User: How can an antibody grip a site where hydrophobic strands lie beside charged side chains and acidic loops? The target is a competence protein from Bacillales.

Target sequence: MEIKRNHIINEKTILFYGVLYKNGEIFTKVMEGDDMFLVAMTPLQFINRSLIKFGSDLKGALNSSKKLLGKNQKKYPIKISSSLDIYLFPTKSIKREDCVWFALNHVKGSRAVGVKYTNVFLNDGHMITIEMKESSFRNKWKDTQDLRDMIIYNTQHSLNILVDHKKGIHIMEVKGKYRCRMPKENKKVQENKNNL

Starting antibody Fv: VH: QVQLQQSGPRLVRPSQTLSLTCAISGDSVTNGENSWNWIRQSPSRGLEWLGYTSVGSIILNDYAVSVKSRITVNPDTSRNQFTLQLNSVTPEDTALYYCARQDLNEAFDYWGQGTLVTVSS VL: QSALTQPASVSGSPGQSITISCTGTSSDVGNTKFISWYQQHPDKAPKVLLYYVTKRASGVSSRFSGSKSGNTASLTISGLQAEDQADYHCSSRVKFTSRVFGGGTKLTVL

Computed backbone of the complex, before any changes:
């Protein structure tokens, strides 16, 4: 199996998980596109390195997910890149070696197998089996969809600026009752409500 | 040293299920570095990869398109072995069946001894 | 029908060099490094000779070498010996998990 040292999570990354490599080292086994390979770092190091490439880090990504989802969890999904539409979710505690990270866009469905297994259907007709109750898998899948939806919504709506696209920025705070008198062109008049 | 020892019936009737077993010594079926494969050989088609199982944090299975609807490859962690089940066999499934390990170098480095399976009435 | 094309047979005299070809598409051969070669004596299981196009497996003589040009991978056996008489198979990883084999080449040592 090929071993990569400088790989970054990308839009073709389907899933990855930790494997024991020589002398107690933990490497990341990656399924990506039509390929499977090792990355010479732990899954958390792989995630963090990829996040840094996109202008963030793991601690910040986890905290952001916690605040946005509002749930007290130990298994938060995370955003890698909103522009590339890359969101991940873990199947177990992120400290466990048997934790699998799935990319949201590559998961197409699931089906229970007995009490404790789930068949996960991926893009291009691939299927894998994990040791996880299907209801738990579907919950993490749904949380990740919710995270994605929230980040898309927040990216499209600024809480601090209403833009009057006829004459530029026109700030109207609904509860704060303030105004910006510096009009700008090129935006529709709207809103005016705030969020957060 | 890694050894693969095959077992199973040598004669199967058409429409029945062909079942073969490959016992592993010197390695573990749960060693996620390796995958556990079935390959068959016939005079008309040569070597033909059928499918595999890989067992680590997840269980991966995939199968050749030609048999995908009829095949299952299962690990048996308690006995350190893996099995082939090929349903609804026809005389065209008559072949010499091998199990093989695929290692980190993407090579089939250890093979079983082979089992010649004949499908006839 | 095999996805990889090998000649059905080749022959050579002791001491000569012979080359066995394995031709496929750009995806099957040209753009992949996951090409391996297997030797199979009569009534025996295949034995790996080469992997990653050029790398010899443990215990394999340096008389066996591999190369690739365009969509053709090649196995070369130098200093041909009587015990080299066998069938030779190429294999490629075509997709994530798919494997294909060539049709095999029977080598006769004259």
């Amino acid at each position: 199996m090929e071993i990569k040292r400088n790989h970054i999570i990308n839009e073709k990354t389907i899933l990855f998980y930790g494997v024991l490599y020589k002398n107690g080292e933990i490497f990341t086994k990656v399924m990506e596109g039509d390929d499977m390979f090792l990355v010479a770092m732990t899954p958390l190091q792989f995630i963090n390195r990829s996040l840094i490439k996109f202008g963030s880090d793991l601690k910040g990504a986890l905290n952001s997910s916690k605040k946005l989802l509002g749930k007290n969890q130990k298994k938060y999904p995370i955003k890698i890149s909103s522009s590339l539409d890359i969101y991940l979710f873990p199947t177990k505690s992120i400290k466990r070696e048997d934790c699998v990270w799935f990319a949201l866009n590559h998961v197409k469905g699931s089906r229970a197998v007995g009490v404790k297994y789930t068949n996960v259907f991926l893009n291009d007709g691939h299927m894998i089996t994990i040791e996880m109750k299907e209801s738990s898998f579907r919950n993490k899948w749904k949380d990740t969809q919710d995270l994605r939806d929230m980040i898309i919504y927040n990216t499209q709506h600024s809480l601090n600026i209403l833009v009057d696209h006829k004459k530029g920025i026109h700030i109207m705070e609904v509860k704060g009752k303030y105004r910006c008198r510096m009009p700008k062109e090129n935006k529709k008049v709207q809103e005016n409500k705030n969020n957060l | 040293q890694v050894q693969l020892q095959q077992s199973g019936p040598r004669l199967v009737r058409p429409s029945q299920t062909l079942s073969l077993t490959c016992a592993i010594s010197g390695d573990s079926v749960t060693n996620g570095e390796n995958s556990w494969n079935w390959i068959r050989q016939s005079p008309s088609r040569g070597l033909e990869w059928l499918g595999y199982t890989s067992v680590g944090s997840i269980i991966l299975n995939d199968y050749a398109v030609s048999v995908k609807s009829r095949i299952t490859v299962n690990p048996d962690t308690s006995r350190n072995q893996f099995t082939l089940q090929l349903n609804s066999v026809t005389p065209e499934d008559t072949a010499l069946y091998y199990c093989a390990r695929q290692d980190l170098n993407e090579a089939f480095d250890y093979w079983g001894q082979g089992t010649l399976v004949t499908v006839s009435s | 029908q095999s996805a990889l094309t090998q000649p059905a047979s080749v022959s050579g005299s002791p001491g000569q060099s012979i080359t066995i070809s394995c031709t496929g598409t750009s995806s099957d051969v040209g753009n992949t490094k996951f090409i391996s070669w297997y030797q199979q004596h009569p009534d025996k299981a295949p034995k790996v000779l080469l992997y990653y196009v050029t790398k010899r497996a443990s215990g394999v003589s340096s008389r066996f070498s591999g190369s690739k040009s365009g969509n053709t991978a090649s196995l070369t056996i130098s200093g041909l010996q009587a015990e080299d008489q066998a069938d030779y198979h190429c294999s490629s990883r075509v997709k994530f998990t798919s494997r294909v084999f060539g049709g095999g080449t029977k080598l006769t040592v004259l």

Expert: It has to cover the nonpolar surface while leaving polar groups either water or a partner. Every structure and binding effect described here is predicted by computation, not measured. Numbering is sequential along each chain, and each mutant is compared with the reference, the best design so far.

User: What does VL K33Y do?

Expert: VL K33, in CDR-L1, only grazes target E2. The replacement is predicted to weaken binding. No reliable pose emerges, so lost attraction to that glutamate is only a possible reason.

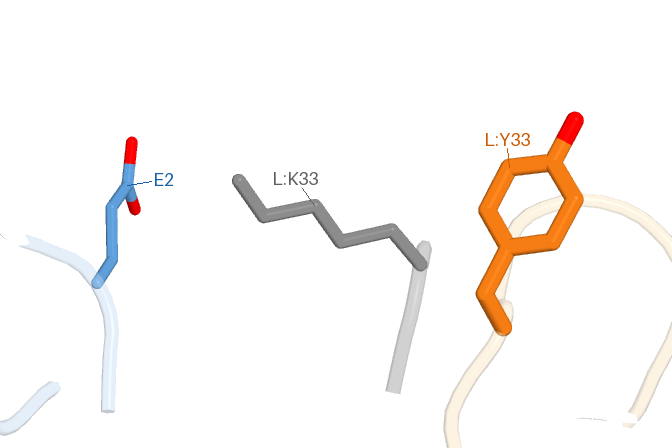
VL K33Y is shown near target E2, with the old side chain gray, the new one orange and target residues blue. Only one of the repeated predictions is pictured each time, with dashes for its possible hydrogen bonds; some don't hold up in repeat predictions, and the text doesn't count them.

User: What about VH I59V + VH E106W + VL K95Y?

Expert: VH I59 in CDR-H2 lies against target T129, their backbones hydrogen-bonded. VH E106 in CDR-H3 touches target M1, and VL K95 in CDR-L3 touches target D34. Predicted affinity decreases. The mutant's pose is uncertain, and no single replacement can be blamed.

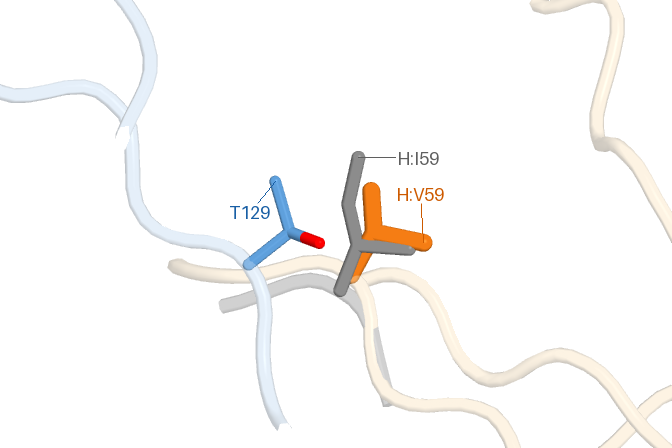
VH I59V is shown beside target T129, with the mutant superimposed on the earlier pose.

User: And VH S57A?

Expert: This CDR-H2 serine rests against target Y17 and D98 and hydrogen-bonds to the backbone of target G18. The predicted effect is strongly positive, and the mutant becomes the reference. Alanine keeps the packing without the hydrogen bond, suggesting that the bond does not repay the cost of stripping water from the hydroxyl.

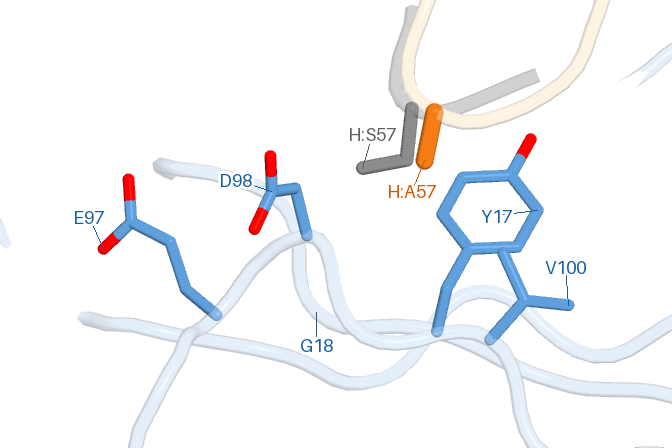
VH S57A is shown among target Y17, G18, E97, D98 and V100.

User: How does VL K95R fare?

Expert: In the current reference, the lysine touches target D34 and forms a salt bridge with it. Predicted affinity is about the same, so lysine stays. Arginine keeps the charge and the contact without the bridge, which may therefore contribute little.

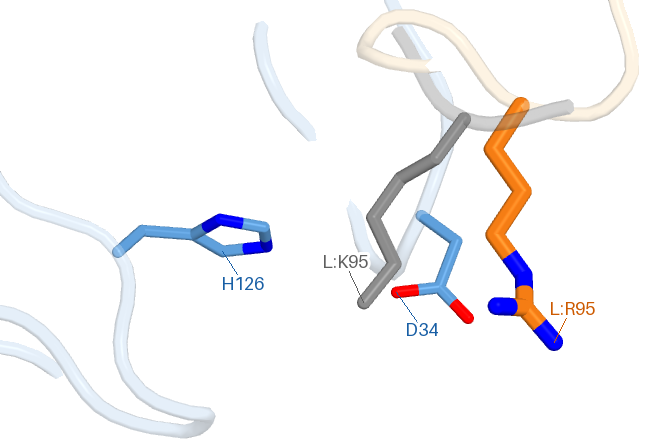
VL K95R is shown with target D34 and H126.

User: What happens with VH E33L?

Expert: This CDR-H1 glutamate just brushes target L20. The replacement is predicted to strengthen binding greatly and is carried forward. Leucine settles against target V19, Y21 and L38, a hydrophobic patch that probably suits it better than a carboxylate. Elsewhere, VH L104 reaches target Y21 and VL K33 forms a salt bridge with target E2, while VH I59 loses its packing with target T129.

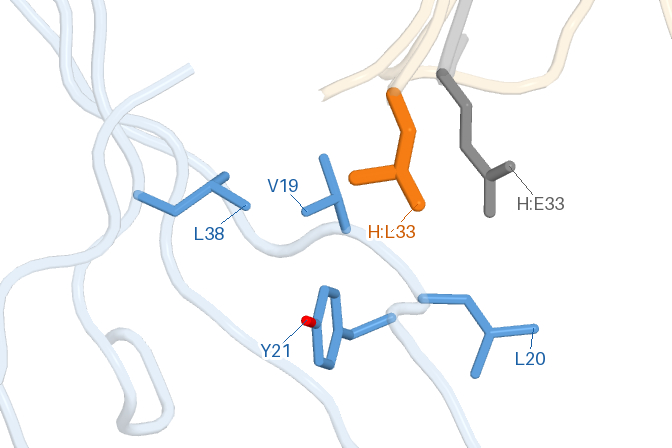
VH E33L is shown with target V19, L20, Y21 and L38.

User: And VL T97E?

Expert: The CDR-L3 threonine makes marginal contact with target H126. The predicted effect is roughly neutral, and the reference stands. Glutamate forms a salt bridge with target K29, and VL K95 meets target H126, but desolvating the charges may cancel the gain.

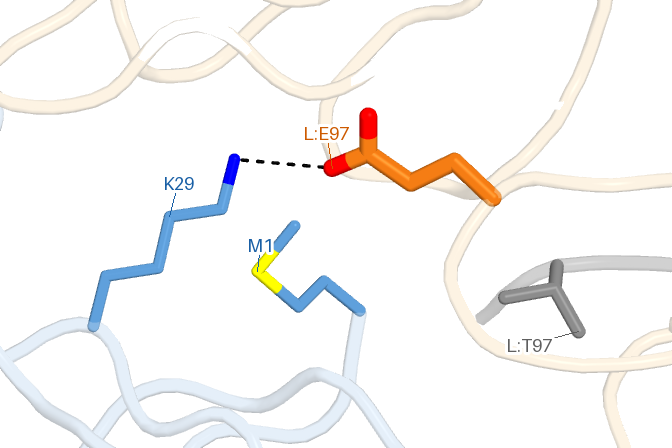
VL T97E is shown with target M1 and K29, the old binder superimposed on the new pose.

User: What does VL F96V do?

Expert: This CDR-L3 phenylalanine lies across target M31, D34, D35, M36 and H126, with a backbone hydrogen bond to D34. Predicted affinity decreases. Valine keeps that bond and the contacts with target D34 through M36, but loses M31 and H126, so the ring's reach appears to matter.

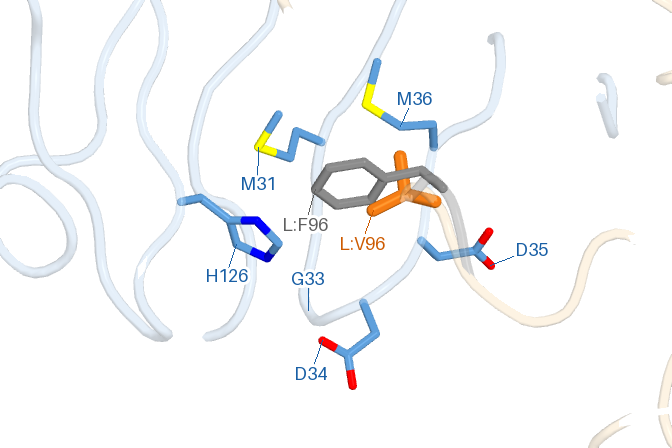
VL F96V is shown with target M31, G33, D34, D35, M36 and H126.

User: How about VH E106M?

Expert: The glutamate now both touches target M1 and hydrogen-bonds to its backbone. The predicted effect is strongly negative. Methionine hardly contacts that residue, and losing the carboxylate's hydrogen bond is the likely cost.

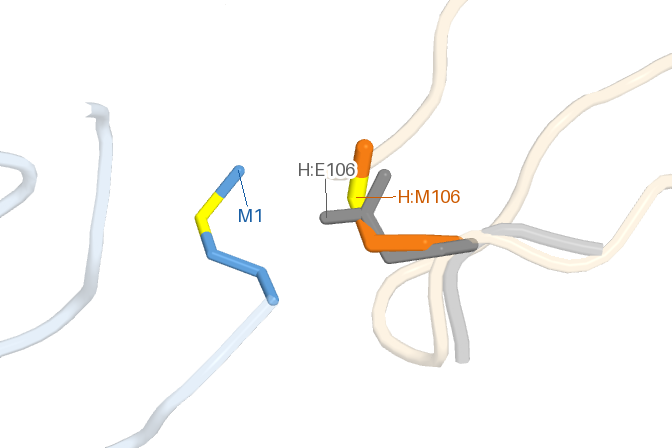
VH E106M is shown beside target M1.

User: And VL Y52I?

Expert: This CDR-L2 tyrosine also hydrogen-bonds to the backbone of target M1. Predicted affinity barely moves, so tyrosine stays. Isoleucine makes no lasting target contact, and VL K33 loses its bridge to target E2. New packing between VL F34 and target M1 may compensate.

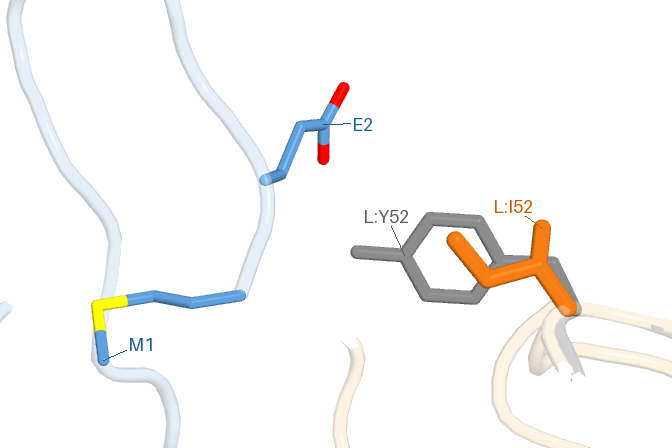
VL Y52I is shown with target M1 and E2.

User: What comes of VH G32A?

Expert: The backbone of this CDR-H1 glycine hydrogen-bonds to target K29. The replacement is predicted to leave binding much as it is, and is not kept. Alanine retains the bond and touches target V19, while VL K33 leans on target E2; these additions seem to be worth little.

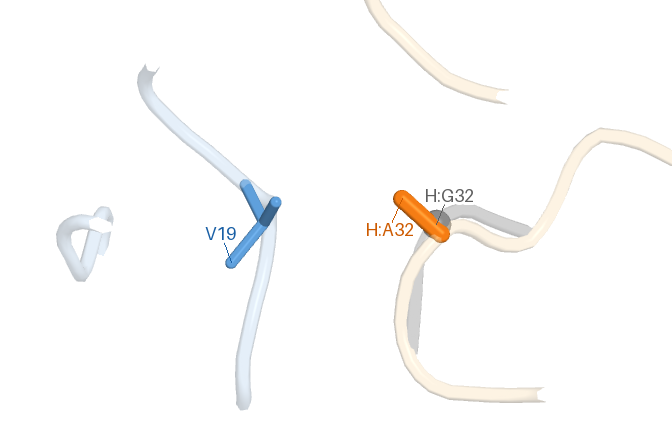
VH G32A is shown beside target V19.

User: And VL D28L?

Expert: This CDR-L1 aspartate has no persistent contact with the target. The predicted effect is about neutral, leaving the reference unchanged. VL K95 picks up target H126, but leucine finds no partner, probably because it is too distant.

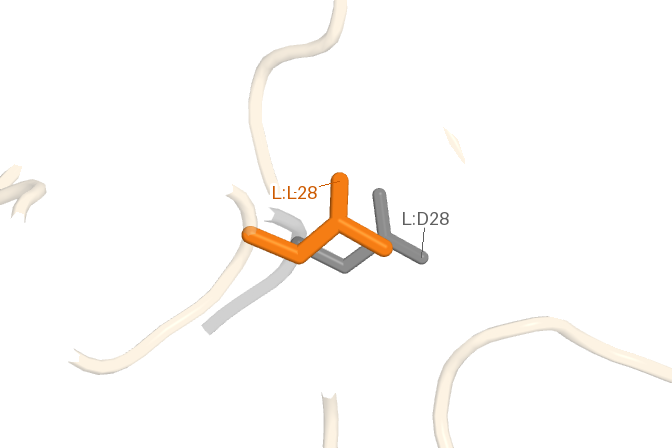
VL D28L is shown with no target residue near enough to draw.

User: What about VH D103V + VL K95R + VL T97E?

Expert: VH D103 in CDR-H3 has no stable target contact, VL K95 forms a salt bridge with target D34, and VL T97 skims target H126. Predicted affinity increases, and all three replacements enter the reference.

VH V103 grazes target M1, VL R95 rests on target D34 and H126, and VL E97 pairs with target K29. VH L33 gains target M1, and VH I58 gains target L15. VH L104 trades target Y21 for K29, and both it and VL Y52 lose their hydrogen bonds to target M1. Each VL replacement is neutral on its own in earlier mutants, but VH D103V is never tested alone, so the gain belongs to the combination.

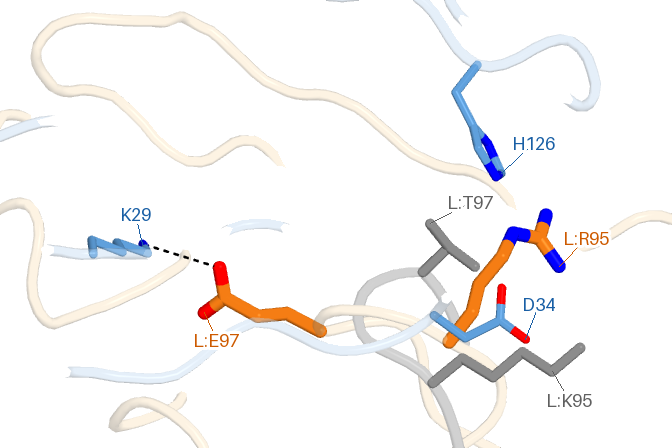
VL K95R + VL T97E is shown with target K29, D34 and H126.

User: How does VH L60I + VH N105G + VL S98T fare?

Expert: VH L60 in CDR-H2 sits against target M31 and I128, VH N105 in CDR-H3 hydrogen-bonds to the backbone of target M36, and VL S98 in CDR-L3 has no consistent target partner. Together the replacements are predicted to weaken binding. VH I60 touches target M36 instead, neither VH G105 nor VL T98 holds a contact, and VL R93 loses its hydrogen bond to the backbone of target D34. Altered packing, lost bonds or a floppier loop could each contribute.

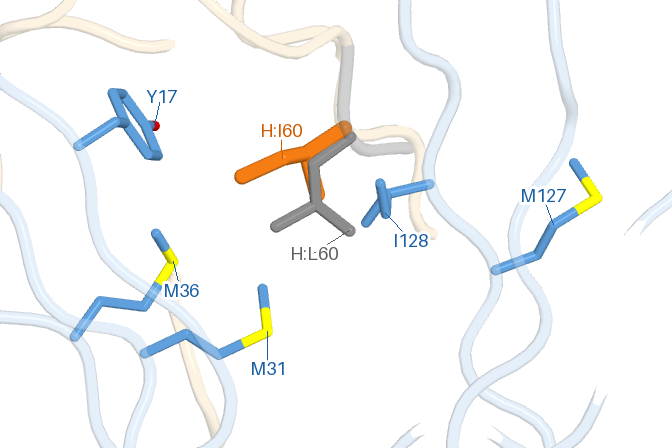
VH L60I is shown with target Y17, M31, M36, M127 and I128.

User: And VH I58W?

Expert: This CDR-H2 isoleucine nestles among target L15, Y17, V100, I128 and I130. Predicted affinity decreases sharply. Tryptophan touches the same residues, but contacts shift elsewhere. VH D62, VL R95 and VL F96 gain target H126, D124 and I14, respectively, while VL Y52 loses packing with target E2 and VL R93 its hydrogen bond to target D34. The contacts alone do not explain the drop; the bulky ring may crowd the pocket.

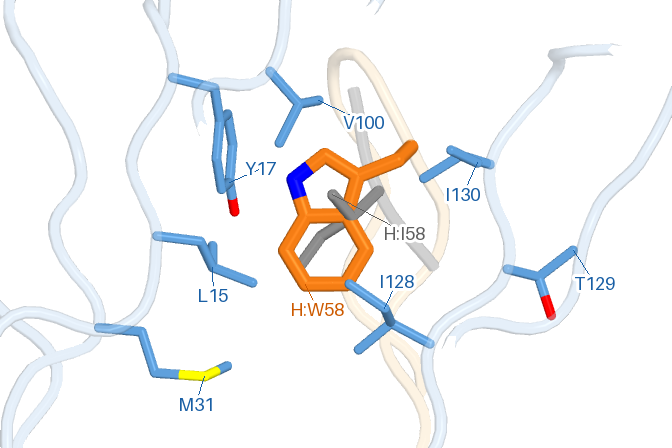
VH I58W is shown among target L15, Y17, M31, V100, I128, T129 and I130.

User: Which design ranks highest overall?

Expert: The one carrying VH E33L + VH S57A + VH D103V + VL K95R + VL T97E. Its predicted binding is far stronger than the start's, and its interface is modelled with confidence.

Its sequence: VH: QVQLQQSGPRLVRPSQTLSLTCAISGDSVTNGLNSWNWIRQSPSRGLEWLGYTSVGAIILNDYAVSVKSRITVNPDTSRNQFTLQLNSVTPEDTALYYCARQVLNEAFDYWGQGTLVTVSS VL: QSALTQPASVSGSPGQSITISCTGTSSDVGNTKFISWYQQHPDKAPKVLLYYVTKRASGVSSRFSGSKSGNTASLTISGLQAEDQADYHCSSRVRFESRVFGGGTKLTVL

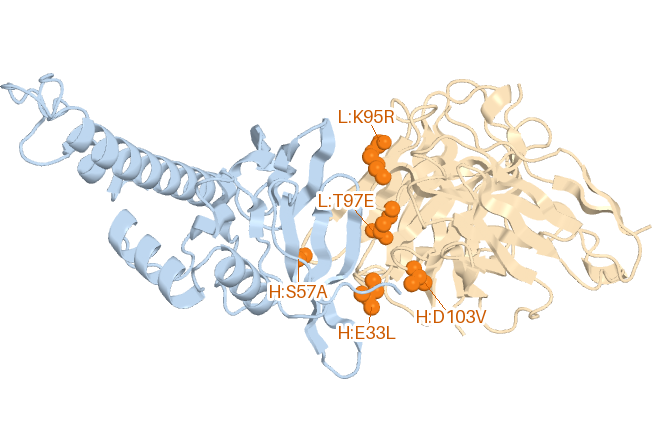
The final complex is shown with the target pale blue, the binder pale orange and side chains differing from the start as orange spheres.

User: So what does this target want from a binder?

Expert: On the target's strands, the predictions favor nonpolar side chains of fitting size: leucine at VH 33 against target Y21 and L38, alanine at VH 57 beside target Y17, and isoleucine at VH 58 in the neighboring pocket. They also favor phenylalanine at VL 96, reaching target M31 and H126.

Among polar contacts, they favor glutamate at VH 106 for the backbone of target M1 and, less certainly, lysine at VL 33 near target E2. VH V103, VL R95 and VL E97 are favored as a set, and keeping VH L60 and N105 likewise rests on a combined mutant. The predictions argue against glutamate at VH 33, serine at VH 57, a bulky ring at VH 58, a short side chain at VL 96 and a hydrophobic one at VH 106.